Engineer: The target is a CRM domain-containing protein from Gammaproteobacteria.

Target sequence: MALEDRQKRALKAQAHALKPVVIIGHKGLHPNLIDEIRSALDHHELIKVKVPGGKDTMMQMIEEILTATGAELIQRIGGIATIYLQNPKRNRADQT

Starting binder: SAEEAADIFVDIIAQHFDPDYMDKGNFDPDDFLELADLLYDYLKVKYPGLTKSELARGAKRRLRRSRRYSRRNIRLMIRLLEKEFQ

The two are predicted to dock like this:
């Protein structure tokens, strides 16, 4: 299992305070946007992405994002996908 | 306060179920109720003693005043809060 249920629940709770950091516009999911999502994951680990379109288009974009980034889908509710990618370098106390 | 909690609740709802998203017919009641339950769990930690009934009452009042949503979408959300969230 990638994440325990307890970990997912904690991440879902953290997500409520977040605002979307990436908004996918009418142009859809292009390479520059994937780079933006990867950078946001590197900095924040847990992010909200606003995904446009109907149900099928949205899920296709989400699957493409997960494949391209290695992130895990924490939840998708309405037009927001919450995704997580642990960055061990960020989570470590950088100063010892 | 319960009013502050309801404001936060509706603000996060609007993030996930914005008017454009709902107007395109994408609304899933199970999605809505899942978010509502998660938000109650979140808010009762910040506002001890908060009940679902108090939260729903404040949320419905806020939604009825909204100019962002169609009347149909407001009715849909209010019915779910009355029938399934209590």
């Amino acid at each position: 299992m990638a994440l325990e249920d307890r970990q997912k629940r904690a991440l879902k709770a953290q997500a409520h305070a977040l605002k979307p950091v990436v908004i996918i516009g009418h142009k859809g999911l292009h390479p520059n946007l994937i780079d933006e999502i990867r950078s946001a994951l590197d900095h924040h680990e847990l992010i909200k992405v606003k995904v446009p379109g109907g149900k099928d288009t949205m899920m296709q974009m989400i699957e493409e994002i997960l494949t391209a980034t290695g992130a895990e889908l924490i939840q998708r509710i309405g037009g927001i996908a919450t995704i997580y990618l642990q960055n061990p370098k960020r989570n470590r106390a950088d100063q010892t | 306060s319960a009013e502050e909690a309801a404001d936060i609740f509706v603000d996060i709802i609007a993030q996930h179920f914005d008017p454009d998203y709902m107007d395109k017919g994408n609304f899933d009641p199970d999605d809505f109720l899942e978010l509502a339950d998660l938000l109650y769990d979140y808010l009762k930690v910040k506002y001890p003693g908060l009940t679902k009934s108090e939260l729903a009452r404040g949320a419905k009042r806020r939604l009825r005043r909204s100019r962002r949503y169609s009347r149909r979408n407001i009715r849909l959300m209010i019915r779910l809060l009355e029938k399934e969230f209590q």

Analyst: Every structure and outcome here is a computed prediction, with nothing measured.

Engineer: After S1→G + D20→E, does the binder attach to the target better than before?

Analyst: No, it is predicted to attach about as before. Binder position 1, at the chain's tip, and position 20, in helix 2, make no lasting contact with the target before or after. The starting design remains the current lead.

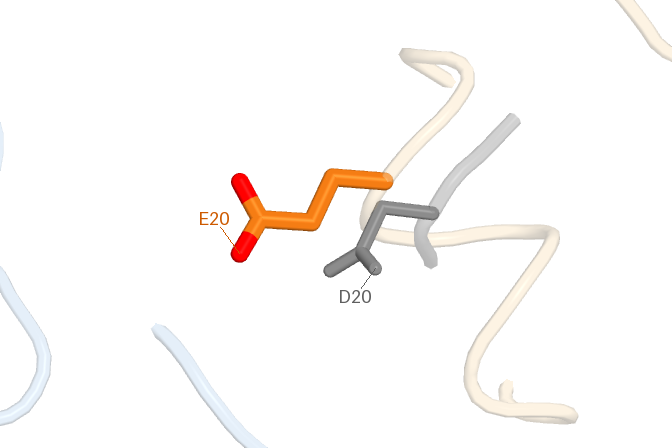
Binder swap D20→E, with the old side chain gray and the new one orange; target residues, blue in close-ups, are too distant to appear here. Only one of the repeated predictions is pictured each time, with dashes for its possible hydrogen bonds; a bond that most other predictions lack is treated as absent in the text.

Engineer: Say whether N26→L raises binding.

Analyst: It doesn't; predicted binding is flat. The binder's loop residue N26 only grazes target G53, G54 and K55. Leucine settles against G54, while binder E34 loses its contact with target I77, so gain and loss may cancel. The swap is dropped.

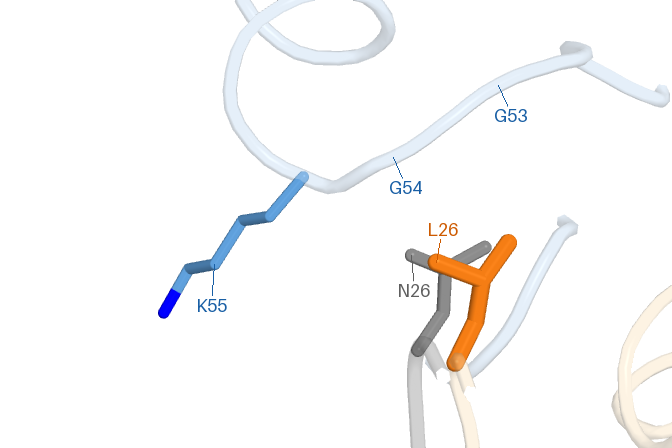
Binder swap N26→L beside target G53, G54 and K55.

Engineer: How would L35→K change the interaction with the target?

Analyst: It would be expected to weaken it greatly. Binder L35, in helix 3, rests against target I77, and with lysine no reliable binding arrangement emerges. Burying a charge against that hydrophobic side chain is probably costly. L35 stays.

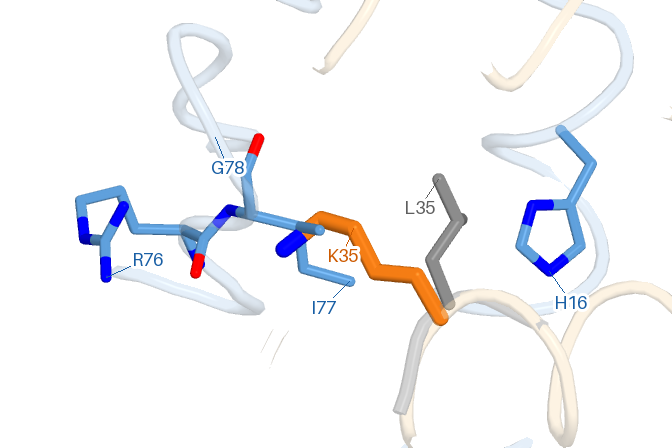
Binder swap L35→K, overlaid on the earlier design's pose, with target H16, R76, I77 and G78.

Engineer: Would D31→E make the binder better?

Analyst: Probably, yes; the prediction improves. Binder D31, in helix 3, forms a salt bridge with target R76, touches I77 and hydrogen-bonds to the G78 backbone. Glutamate gives up the I77 contact, keeps the others and adds a salt bridge to target K55. Its extra methylene probably lets the negative charge reach both basic side chains. This design becomes the current lead.

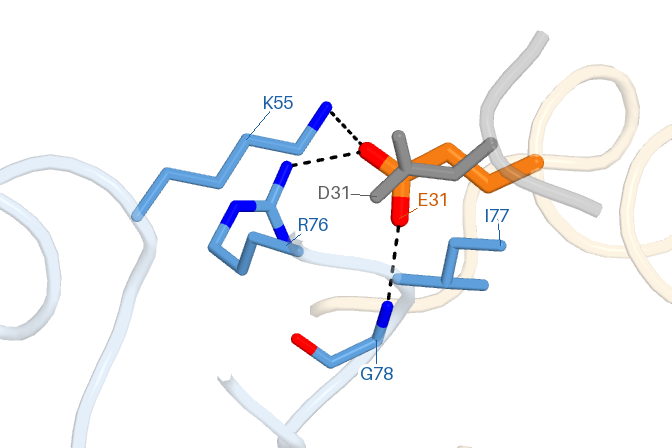
Binder swap D31→E with target K55, R76, I77 and G78.

Engineer: Does the binder attach better after E31→R?

Analyst: No, it is predicted to attach far less well. Binder E31 pairs with target K55 and R76, whereas the arginine variant cannot be placed on the target with confidence. A positive charge facing those positive residues probably turns attraction into repulsion. The current lead keeps E31.

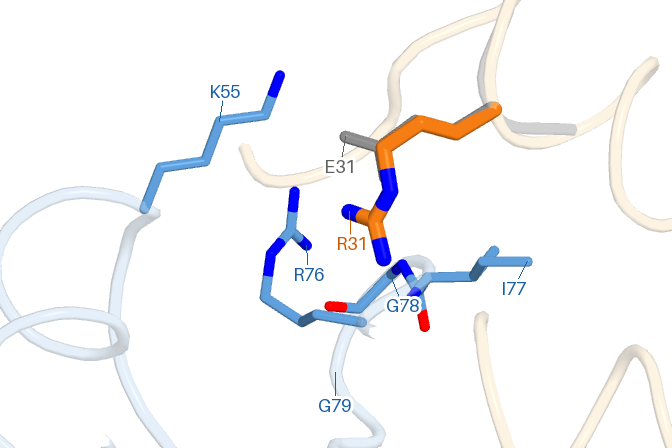
Binder swap E31→R, overlaid on the earlier design's pose, with target K55, R76, I77, G78 and G79.

Engineer: Does S53→A raise binding?

Analyst: It doesn't; computed binding is about level. Binder position 53 lies in helix 4, where neither serine nor alanine steadily touches the target, so losing the hydroxyl probably matters little to the interface. The swap is not kept.

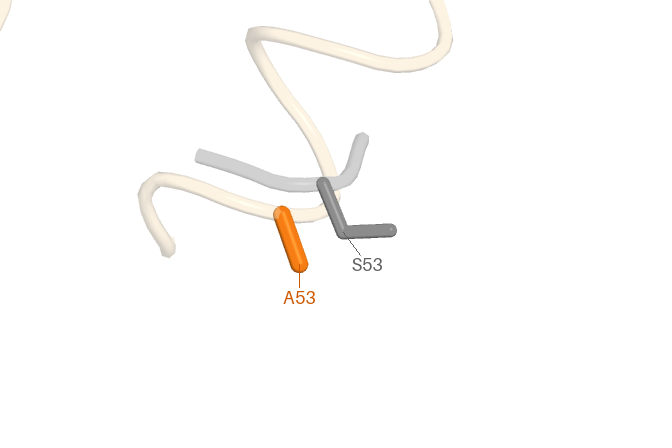
Binder swap S53→A, with no target residue near enough to be drawn.

Engineer: How would Y21→F + N26→Y change the interaction?

Analyst: It would strengthen it, according to the prediction. Binder Y21, in helix 2, lies against target M58, G78 and G79; phenylalanine, lacking the hydroxyl, keeps only the glycines. In the binder's loop, Y26 packs against target G53 and G54, which asparagine merely brushes. Elsewhere, binder L38 loses its packing with target H16.

Glycines leave the backbone exposed, offering a flat surface that may suit an aromatic ring. That could explain why leucine at 26 brings no gain, but neither swap in this step appears alone, so the credit belongs to the pair. Both enter the current lead.

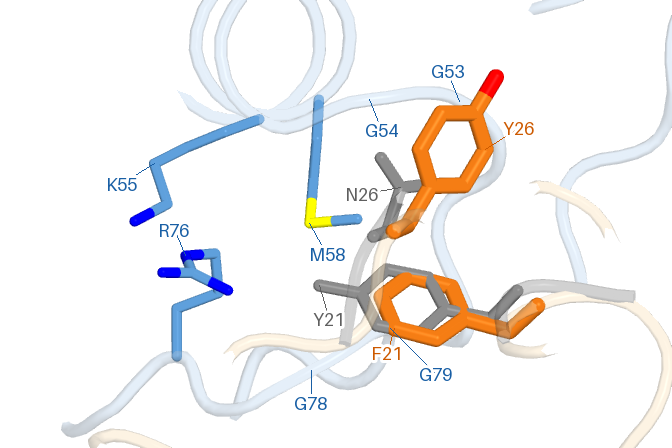
Binder swaps Y21→F + N26→Y with target G53, G54, K55, M58, R76, G78 and G79.

Engineer: Would Y42→R make the binder better?

Analyst: Probably not; it looks far worse in the prediction. Binder Y42, in helix 3, leans on target H16. Arginine still reaches that histidine, but binder I12 loses contact with it, and binder Q15 loses hydrogen bonds to target K48 and the L18 backbone. The aromatic ring may help seat the histidine so that the binder's helix 1 also lines up. Y42 stays.

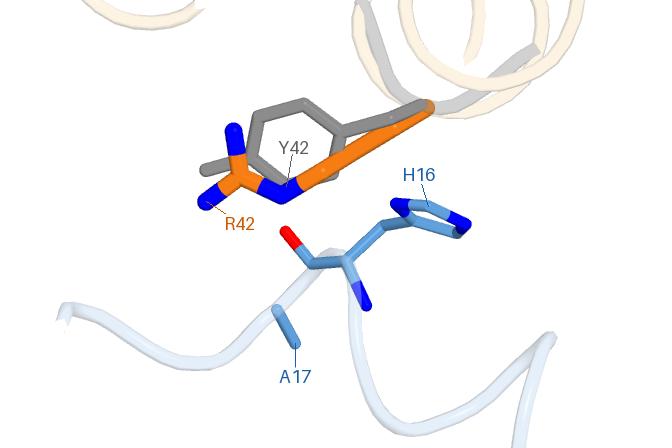
Binder swap Y42→R, with the old binder overlaid on the new pose, beside target H16 and A17.

Engineer: With F17→L, does the binder attach better than before?

Analyst: No, its modelled attachment is much poorer. Binder F17, in the loop after helix 1, covers target I77 and G78, and the leucine variant has no dependable docked position. Leucine is also hydrophobic, which suggests that the ring's size and flatness matter here. F17 is retained.

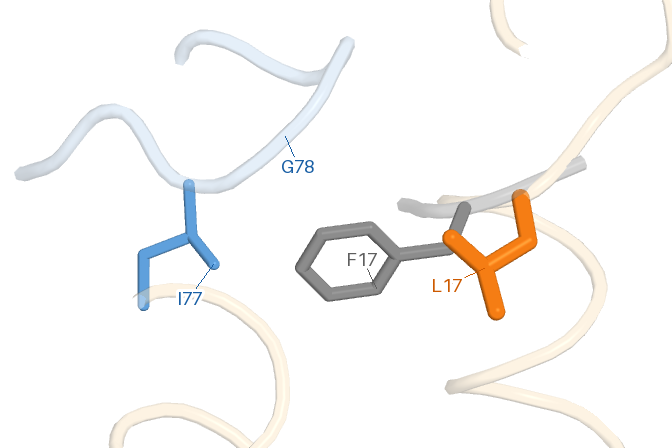
Binder swap F17→L, overlaid on the earlier design's pose, with target I77 and G78.

Engineer: Say whether L39→F raises binding.

Analyst: It doesn't; it lowers predicted binding. At this helix 3 position, both leucine and phenylalanine touch target H16. With the ring present, however, binder I12 no longer meets that histidine, and binder Q15 loses its hydrogen bond to the target's L18 backbone. The added bulk may nudge helix 1 out of place. The current lead keeps L39.

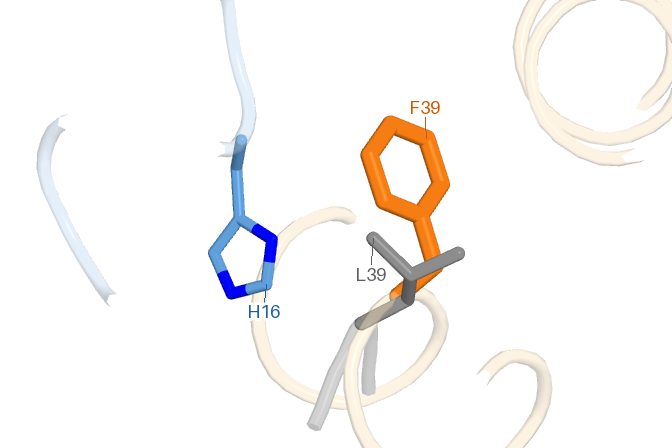
Binder swap L39→F beside target H16.

Engineer: What would E31→Y do to the interaction?

Analyst: It would weaken it sharply, as modelled. Binder E31 holds target K55, R76 and the G78 backbone, while the tyrosine variant yields no trustworthy complex. A bulky, neutral ring cannot form those salt bridges, so even without repulsion it seems a poor match for this basic patch. E31 stays.

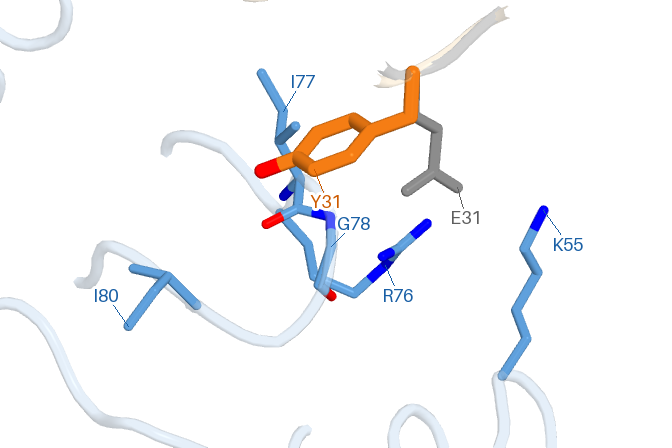
Binder swap E31→Y, overlaid on the earlier design's pose, with target K55, R76, I77, G78 and I80.

Engineer: Would F21→I + E31→R improve the binder?

Analyst: Probably not; the prediction looks much worse. Binder F21 lies over target G78 and G79, and binder E31 pairs with target K55 and R76; the variant's placement is too uncertain to assign contacts. Arginine at 31 is very damaging alone in an earlier step and could account for this, leaving isoleucine's effect unknown. Neither swap is kept.

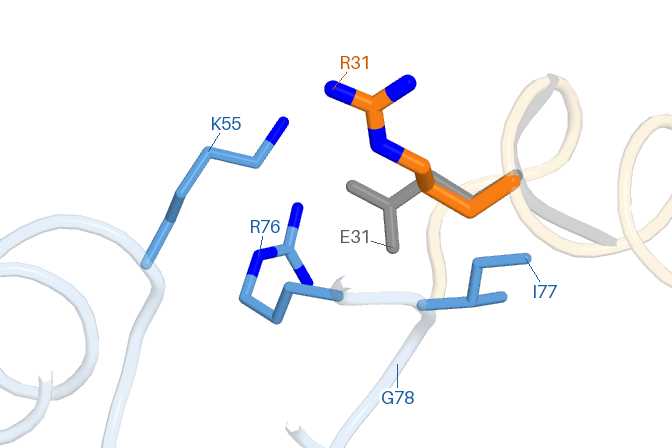
Binder swap E31→R, overlaid on the earlier design's pose, with target K55, R76, I77 and G78.

Engineer: After L35→I, does the binder attach better?

Analyst: No, it is predicted to attach far less well. Binder L35 sits against target I77, and the isoleucine variant finds no convincing fit. Isoleucine is just as large and hydrophobic but branches nearer the backbone. With lysine also faring badly, this spot seems to need leucine's shape as well as its nonpolar character. L35 stays.

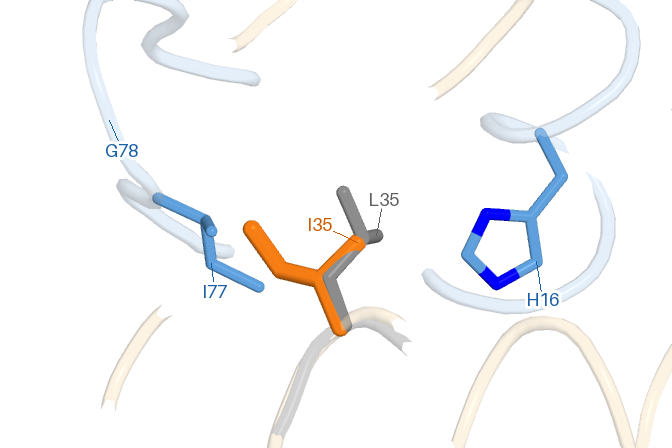
Binder swap L35→I, overlaid on the earlier design's pose, with target H16, I77 and G78.

Engineer: Does E31→D raise binding?

Analyst: It doesn't; it lowers predicted binding. Aspartate keeps the salt bridge to target R76 and the hydrogen bond to the G78 backbone, and regains contact with I77, but it loses K55. This mirrors the earlier D31→E step. The loss is milder than with arginine or tyrosine, suggesting that negative charge matters most and reach adds to it. The current lead is unchanged.

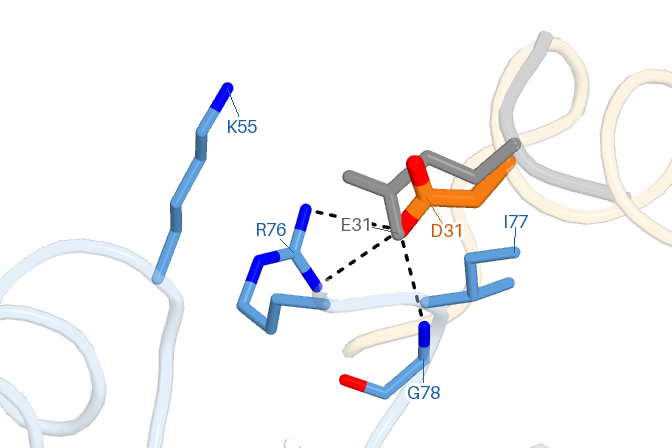
Binder swap E31→D with target K55, R76, I77 and G78.

Engineer: How would L38→D change the interaction?

Analyst: It would be expected to strengthen it. Binder L38, in helix 3, now only skims target H16, Q75 and I77. Aspartate hydrogen-bonds to Q75, although binder D18 loses its packing against target K50. A definite polar contact probably contributes more than a loosely placed hydrophobic side chain. D38 joins the current lead.

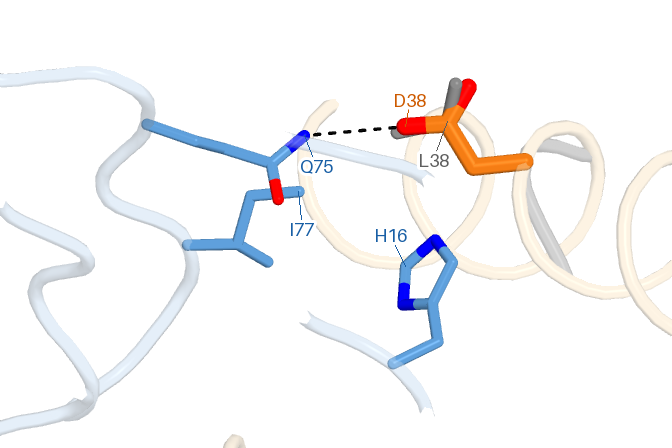
Binder swap L38→D with target H16, Q75 and I77.

Engineer: Would L39→E make the binder better?

Analyst: Probably not; the modelled result is far worse. Glutamate trades leucine's packing against target H16 for a hydrogen bond. Binder I12 loses that histidine, and binder Q15 loses target P20 and K48, while binder F21 and Y26 gain target G53 and K55, respectively. As with phenylalanine, replacing leucine seems to unseat helix 1. L39 stays.

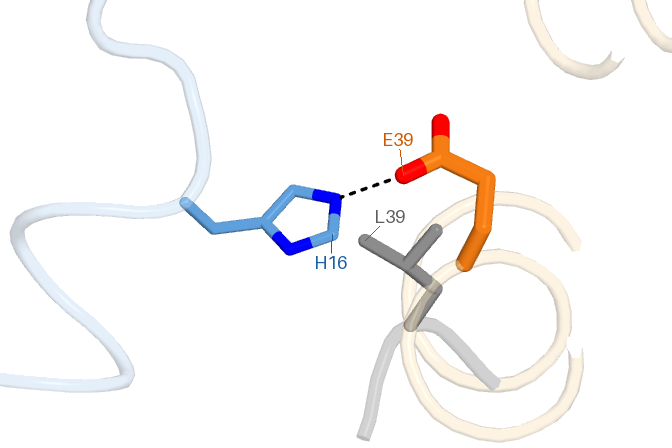
Binder swap L39→E beside target H16.

Engineer: Which design is best overall?

Analyst: The one carrying Y21→F + N26→Y + D31→E + L38→D, predicted to bind far better than the start.

Final binder: SAEEAADIFVDIIAQHFDPDFMDKGYFDPDEFLELADDLYDYLKVKYPGLTKSELARGAKRRLRRSRRYSRRNIRLMIRLLEKEFQ

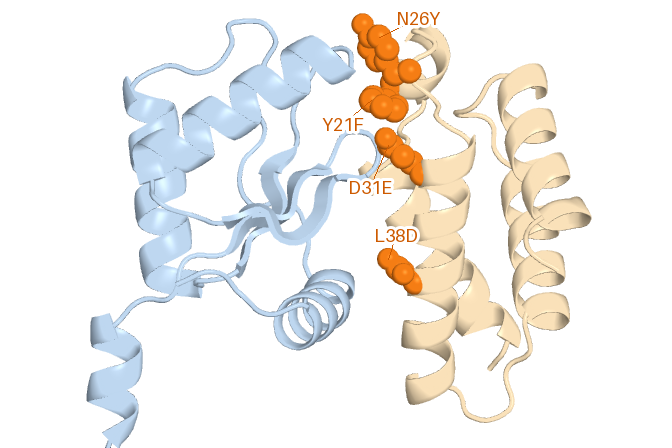
The whole final complex, with the target pale blue, the binder pale orange and side chains that differ from the start as orange spheres.

Engineer: What does this target want from a binder?

Analyst: The predictions favor closely fitted packing around two target residues. Target I77 takes the binder's aromatic F17 and its L35, while target H16 takes binder I12, the medium-sized hydrophobic L39 and the aromatic Y42. Binder Q15, H16 and D18 add hydrogen bonds and a salt bridge, though no step varies them.

They also favor glutamate at binder 31, facing target R76 and, in some models, K55; aspartate at 38, for target Q75; and binder F21 and Y26 together, laying rings over the target's glycine loops.

They argue against a positive or bulky neutral residue at 31, charges at 35, 39 or 42, and even hydrophobic substitutes of a different shape at 17, 35 or 39. The swaps away from the interface make little predicted difference.